Designing a nanobody against arylamine N-acetyltransferase

The target is arylamine N-acetyltransferase from a Flavobacteriales bacterium: MDIRHYLERIGSRGTDQPDLEGLVRLHRSHLMAVPFENLHIRARIPIELDVERLFDKVVRQRRGGFCYELNGLFAELLEHLGYRLARVQGQVYEQRRQRYGPPFDHMALLVDVGEERYLVDVGFGDLFMSPLPLRVDEPLDDGGRTFRIIHDGSGQLVLKRSNGRSDVPVYRFSTDDHPFADFAPMCRHHQTSPHSHFTQRTVVSMALPDGRVTLTQRRTIITRNGSREERSHDETGFREALWAHFGMTVPEAFH

The starting nanobody, numbered sequentially along its chain: QVQLVESGGGLVQAGGSLRLSCAASGFDIGFNRVWWYRQAPGKEREWVAAIDSGGYGTWYADSVKGRFTISRDNAKNTVYLQMNSLKPEDTAVYYCNVEVFRGSILEANYWGQGTQVTVSA

Backbone model:
Amino acid sequence: MDIRHYLERIGSRGTDQPDLEGLVRLHRSHLMAVPFENLHIRARIPIELDVERLFDKVVRQRRGGFCYELNGLFAELLEHLGYRLARVQGQVYEQRRQRYGPPFDHMALLVDVGEERYLVDVGFGDLFMSPLPLRVDEPLDDGGRTFRIIHDGSGQLVLKRSNGRSDVPVYRFSTDDHPFADFAPMCRHHQTSPHSHFTQRTVVSMALPDGRVTLTQRRTIITRNGSREERSHDETGFREALWAHFGMTVPEAFH
Amino acid sequence: QVQLVESGGGLVQAGGSLRLSCAASGFDIGFNRVWWYRQAPGKEREWVAAIDSGGYGTWYADSVKGRFTISRDNAKNTVYLQMNSLKPEDTAVYYCNVEVFRGSILEANYWGQGTQVTVSA
């Protein structure tokens, strides 16, 4: 894997040592450069969890992806830079159904720095911008958002968001390391099942230094410094917004 | 079961005020983006105001900026739209909408039944 090209893709310098400053910078840079997107799923183009294919898509073709693609590829970058990590499975909390999804519903990373472990996630979409220290029952601030990691009584951990009065689950996860290939069955499920959100809806979303840009099939939503702009569009407008905000064109089968 | 219930609509003279409420059940509204839309007879539904999850981020359409204020009370699981200096052109059915996200992907999209606001000259 061409590390220099990857670093250029995310607009970040490398790190001489696998330290926390480098991890924080790489995590934030990745989120601000590589969009969360499901265009291949919507176009019915298969996604395979092959590092060389993911590198070609995300780095050479300047696309994004969803959790398996983004965290899978980011894990490879971090390992080449000398970080030790585990690929952990997560079960995403579905607010509508008030339940967790199946095992391997999500992929995240636990990265070792010194005597501490950090939850790393560049593949969930709109979540935390900086790695979260794995400190159970402590408030974890991230740019004005508050998170918390708790035990769920079964030996798993739960990532929660806080609104100051209550917490809501985001996903639960275990600390067990899994080979990347273990995520392939659920990755295939999310590409094909009519019950998966990823087959039903189009999204392209990326953090900005001062906000976020999100593109759906019918709308572009931009937040900056507390301001919010929304524009409705048809199919032509979608393609224009995709290029203007992400530098991307639709896959040919997307029609 | 998820529900959104709007209330507080009614008939008011131009220059008057109304406060609309959107009460949620079956999920925590404080972790979700909430929108107010309105639809006048014979017109398309249009966005009016929005409030972001957990923060102070609020947004307004140009036609209501300075007159309308959106707010939330997470303890009551409710979002409010304070409408001041009402004009006859504000006459519409007002709807609240909640978009529930799984990260950046839309998981669900809920609408209330609406509440009528009528502003007489």

All structures and binding changes here are computed predictions, not measurements.

Problem 1. Binder Ser104 in CDR3 touches target Phe36 and hydrogen-bonds to Ser205 and the Asp126 backbone. What does S104R do?

Solution. Predicted binding is far weaker, and the variant cannot be placed reliably. Arginine is probably too bulky here.

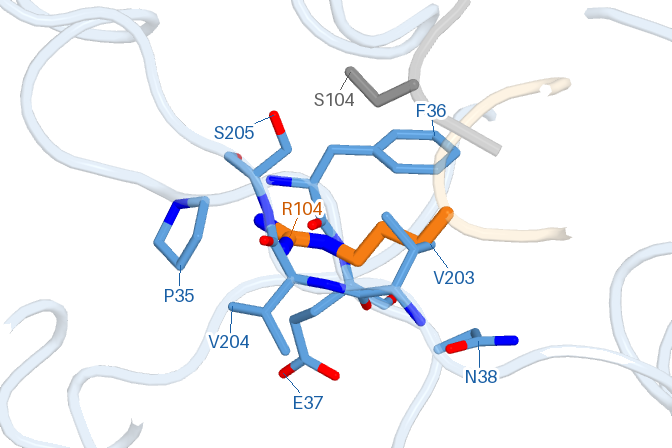
S104R overlaid on the earlier pose near target Phe36 and Ser205, with the old side chain gray, the new orange and the target blue. Only one of the repeated predictions is pictured each time, with dashes for its possible hydrogen bonds; the description keeps to bonds found in a majority of the models.

Problem 2. Binder Asn32 in CDR1 hydrogen-bonds to target Gln95. How does N32Y fare?

Solution. It ranks better and becomes the parent sequence, the basis for further swaps. Tyrosine only grazes target Gln95, Arg161 and Val168, so the benefit may be indirect: binder Asp28 gains a hydrogen bond to target Asn163.

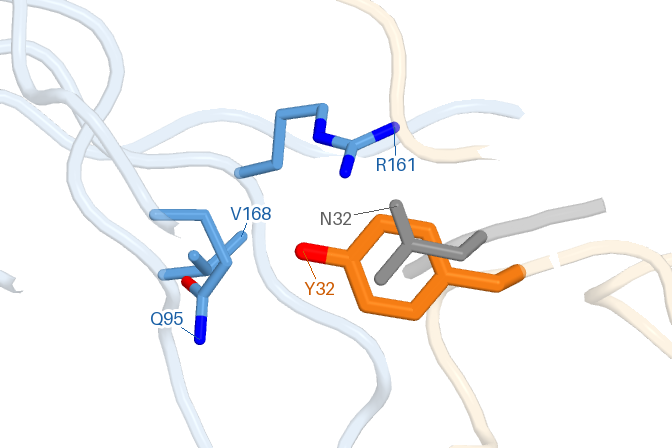
N32Y beside target Gln95, Arg161 and Val168.

Problem 3. Binder Trp59 in CDR2 lies against target residues 226–228. In CDR3, Ile105 contacts target His197, Phe198, Arg201 and Val203, while Glu107 hydrogen-bonds to the target backbone at Gln95 and Arg96. What follows from W59S, I105H and E107L together?

Solution. The design ranks far worse, with no dependable pose. Leucine cannot make glutamate's side-chain hydrogen bonds, and histidine may fit the largely nonpolar patch poorly, but no single swap can be blamed.

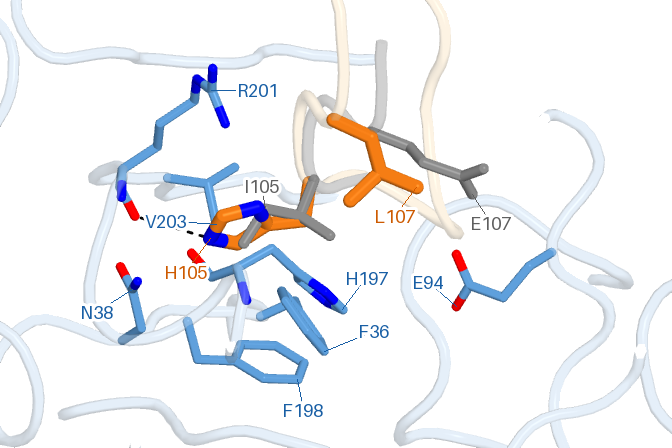
I105H and E107L near target Glu94, His197 and Phe198.

Problem 4. Binder Arg33 in CDR1 sits near the like-charged target Arg228. In CDR3, Arg102 touches target Val92 and forms a salt bridge with Asp105, while Ser104 hydrogen-bonds to target Asp126 and Ser205. What about R33K, R102Y and S104A?

Solution. The modelled interaction gets much weaker. Lysine makes no lasting contact, tyrosine meets target Val92, Glu94, His197 and Phe198, and alanine touches target Phe36 and Val203. A hydrogen bond replaces the salt bridge, one possible cost among several.

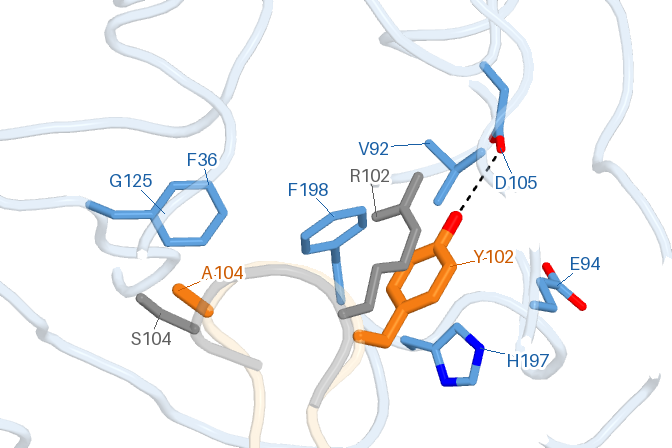
R102Y and S104A near target Phe36, Val92 and Asp105.

Problem 5. The parent sequence still pairs Arg102 with target Asp105. What does R102Y do alone?

Solution. It is predicted to bind far worse, and its placement is uncertain. This suggests that a positive charge beside target Asp105 anchors the loop.

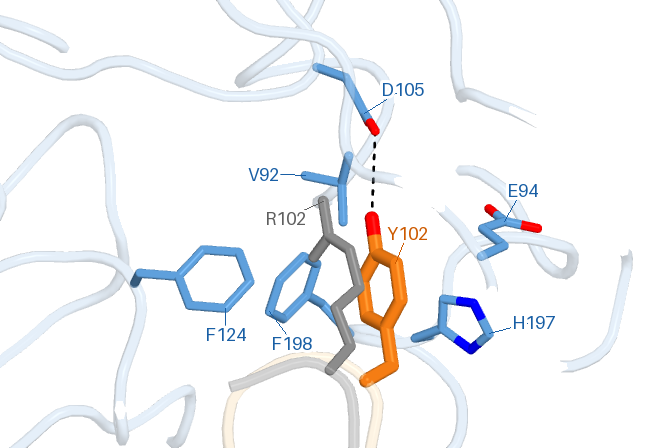
R102Y near target Val92, Glu94 and Asp105.

Problem 6. Binder Asp28 in CDR1 hydrogen-bonds to target Asn163 and Ser166. How does D28Y compare?

Solution. It ranks far worse. Tyrosine merely brushes target Ser166, and binder Phe31 loses its packing against target Arg161. A short hydrogen-bond acceptor seems to suit this polar loop.

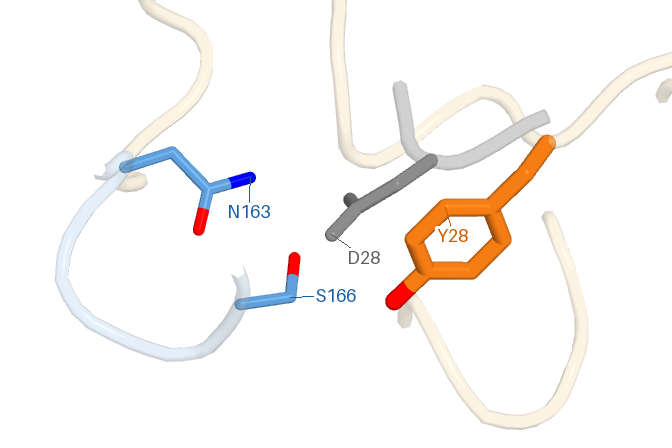
D28Y beside target Asn163 and Ser166.

Problem 7. Binder Tyr56 in CDR2 has no consistent contact. In CDR3, Glu99 forms a salt bridge with target Arg219, and Gly103 skims target Phe124 and Asp126. What happens with Y56G, E99L and G103R?

Solution. The set is predicted to boost binding, and all three swaps enter the parent sequence. The pose shifts, bringing binder Trp35 and Trp47 against target Gly226 and separating binder Arg33 from target Arg228. Gly56 makes no lasting contact, Leu99 rests on target Ile221 and Arg228, and Arg103 meets target Val92 and Phe198 while forming a salt bridge with Asp105. That pairing plausibly helps, though this round isolates no swap.

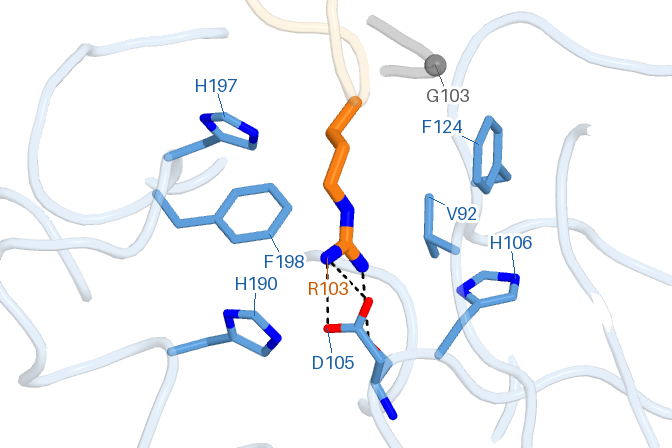
G103R among target Val92, Asp105 and Phe198.

Problem 8. Binder Ala50 in CDR2 sits against target Gly226. What is the effect of A50L?

Solution. Predicted binding is weaker. Leucine reaches only the same glycine, and binder Phe31 loses its backbone hydrogen bond to target Arg161. The extra bulk may nudge the binder out of position.

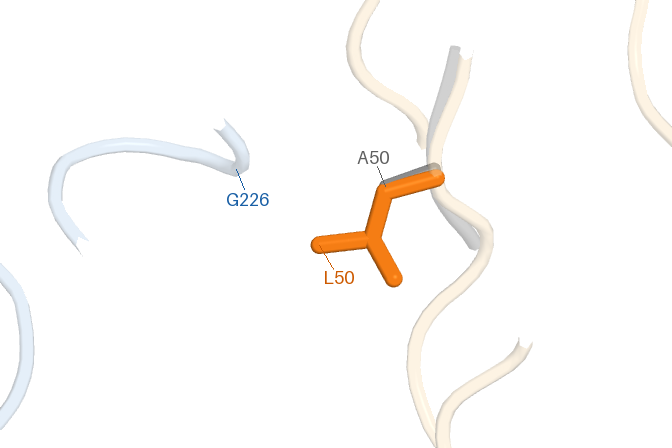
A50L beside target Gly226.

Problem 9. Binder Trp59 now contacts target Asn225 and Gly226, hydrogen-bonding to the Asn225 backbone. How does W59S fare alone?

Solution. It ranks about the same, and the parent sequence keeps tryptophan. Serine preserves the hydrogen bond, so the large ring appears dispensable in this pose.

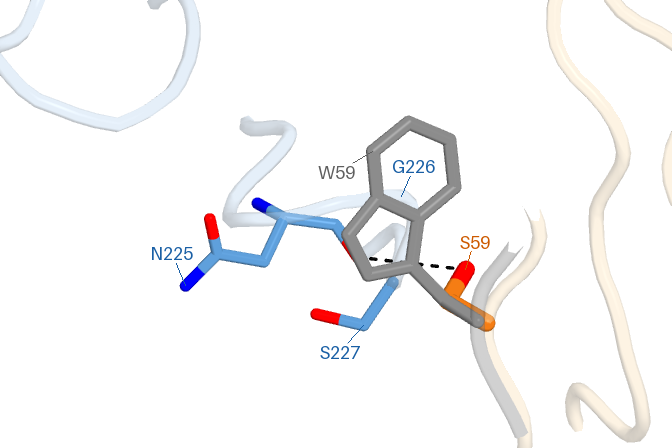
W59S near target Asn225, Gly226 and Ser227.

Problem 10. Binder Ser104 now touches target Phe36 and hydrogen-bonds to the Phe124 backbone. What does S104N change?

Solution. Predicted binding is essentially unchanged, so serine stays. Asparagine retains both contacts and adds a hydrogen bond to the target's Asp126 backbone. Either compact polar residue apparently fits.

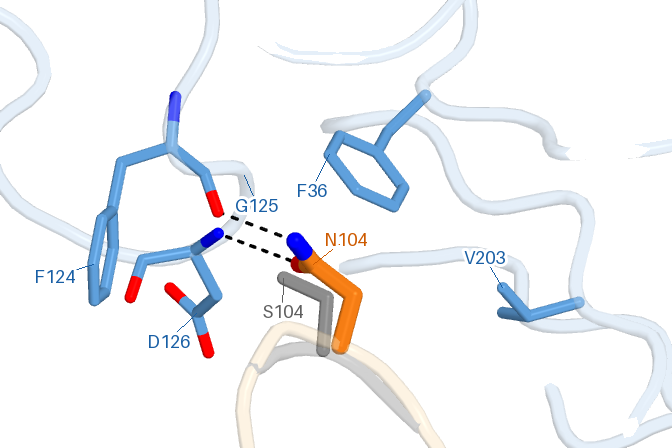
S104N near target Phe36, Phe124 and Asp126.

Problem 11. Binder Asp28 hydrogen-bonds to target Asn163, binder Tyr32 now lacks a steady partner, and Phe101 in CDR3 grazes target Thr214. What comes of D28L, Y32R and F101L?

Solution. The variant is predicted to bind far worse. All three new side chains make only glancing contacts, and binder Phe31 and Ser104 lose hydrogen bonds. Removing Asp28 may contribute, as in round 6, but the other swaps could too.

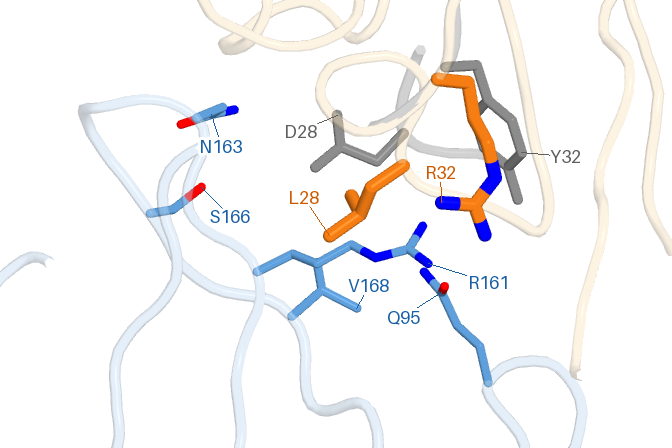
D28L and Y32R near target Gln95, Asn163 and Val168.

Problem 12. Binder Phe31 in CDR1 nestles against target residues 161–163, Asp167 and Val168. Binder Arg33 brushes target Thr223 and Gly226, and binder Ile105 covers the target's His197 patch. How do F31Y, R33L and I105T fare?

Solution. Together they are predicted to diminish binding. Tyr31 retains only target Val168, Leu33 has no lasting partner, and Thr105 loses target His197. Adding hydroxyls at two closely packed positions may be the cost.

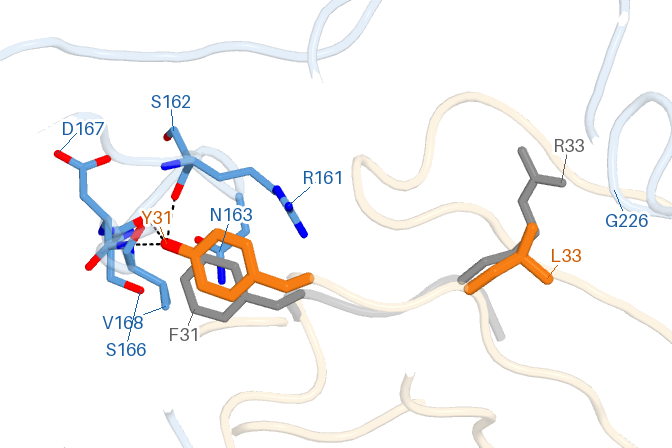
F31Y and R33L with target Arg161, Val168 and Gly226.

Problem 13. Binder Ala50 still rests on target Gly226. What about A50Y?

Solution. It ranks worse, even though binder Arg33 gains a salt bridge with target Asp126. Like leucine, tyrosine finds no partner beyond the glycine, which suggests limited room.

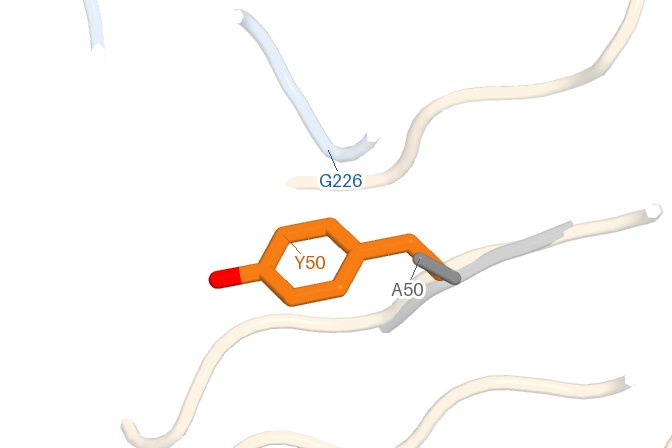
A50Y beside target Gly226.

Problem 14. Binder Arg102 now lies near target Arg96. What does R102Y do in this setting?

Solution. The modelled interaction gets stronger, and the swap joins the parent sequence. Tyrosine removes a like-charge encounter and lies against target Val92, Glu94 and His197. The contrast with round 5 probably arises because binder Arg103 now pairs with target Asp105, freeing position 102 for packing.

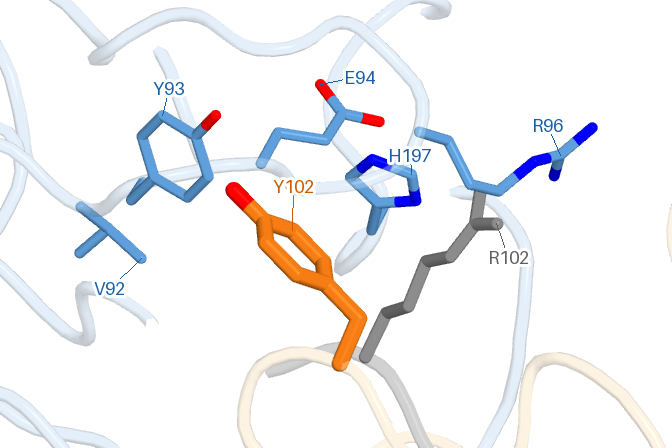
R102Y among target Val92, Glu94, Arg96 and His197.

Problem 15. Binder Leu106 in CDR3 touches target Thr216, and its backbone hydrogen-bonds to target Arg201. What follows from L106S?

Solution. The ranking holds about level, and leucine stays. Serine only skims target Arg96, His197 and Arg201, and binder Tyr102 loses its packing. New hydrogen bonds from binder Asp28 and Tyr32 may compensate.

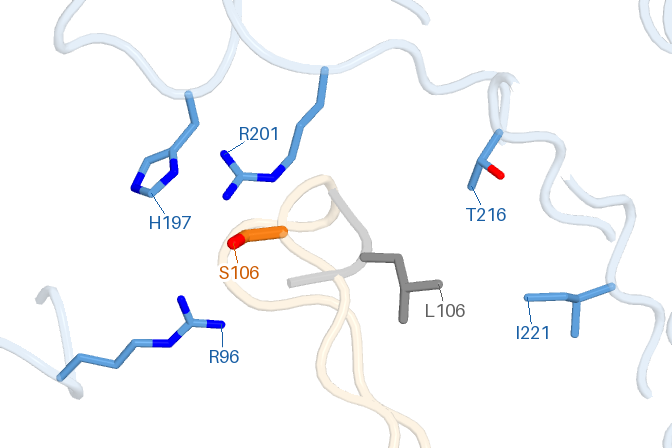
L106S near target Arg201 and Thr216.

The best design carries N32Y, Y56G, E99L, R102Y and G103R, and ranks far better than the start, with a confidently predicted interface: QVQLVESGGGLVQAGGSLRLSCAASGFDIGFYRVWWYRQAPGKEREWVAAIDSGGGGTWYADSVKGRFTISRDNAKNTVYLQMNSLKPEDTAVYYCNVLVFYRSILEANYWGQGTQVTVSA

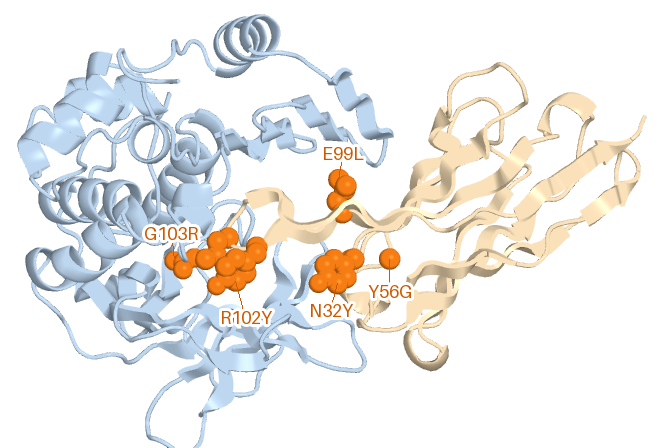
The final complex, with the target pale blue, the binder pale orange and the changed side chains as orange spheres.

The predictions favor a CDR3 arginine paired with target Asp105. With that arginine at binder position 103, tyrosine suits 102. They also favor a compact polar residue at 104 beside the target's Phe124–Asp126 backbone. Nonpolar side chains appear to suit 105, against target Phe198 and Val203, and 99, against target Ile221, although both positions change only in combined swaps.

Elsewhere on the binder, the predictions favor aspartate at 28, tyrosine at 32, probably phenylalanine at 31 against the target's Arg161–Val168 stretch, and a small residue at 50. Positions 59 and 106 tolerate serine. They disfavor bulk at 50, arginine at 104, replacing Asp28 with a larger, less polar residue, and leaving target Asp105 without a positive partner.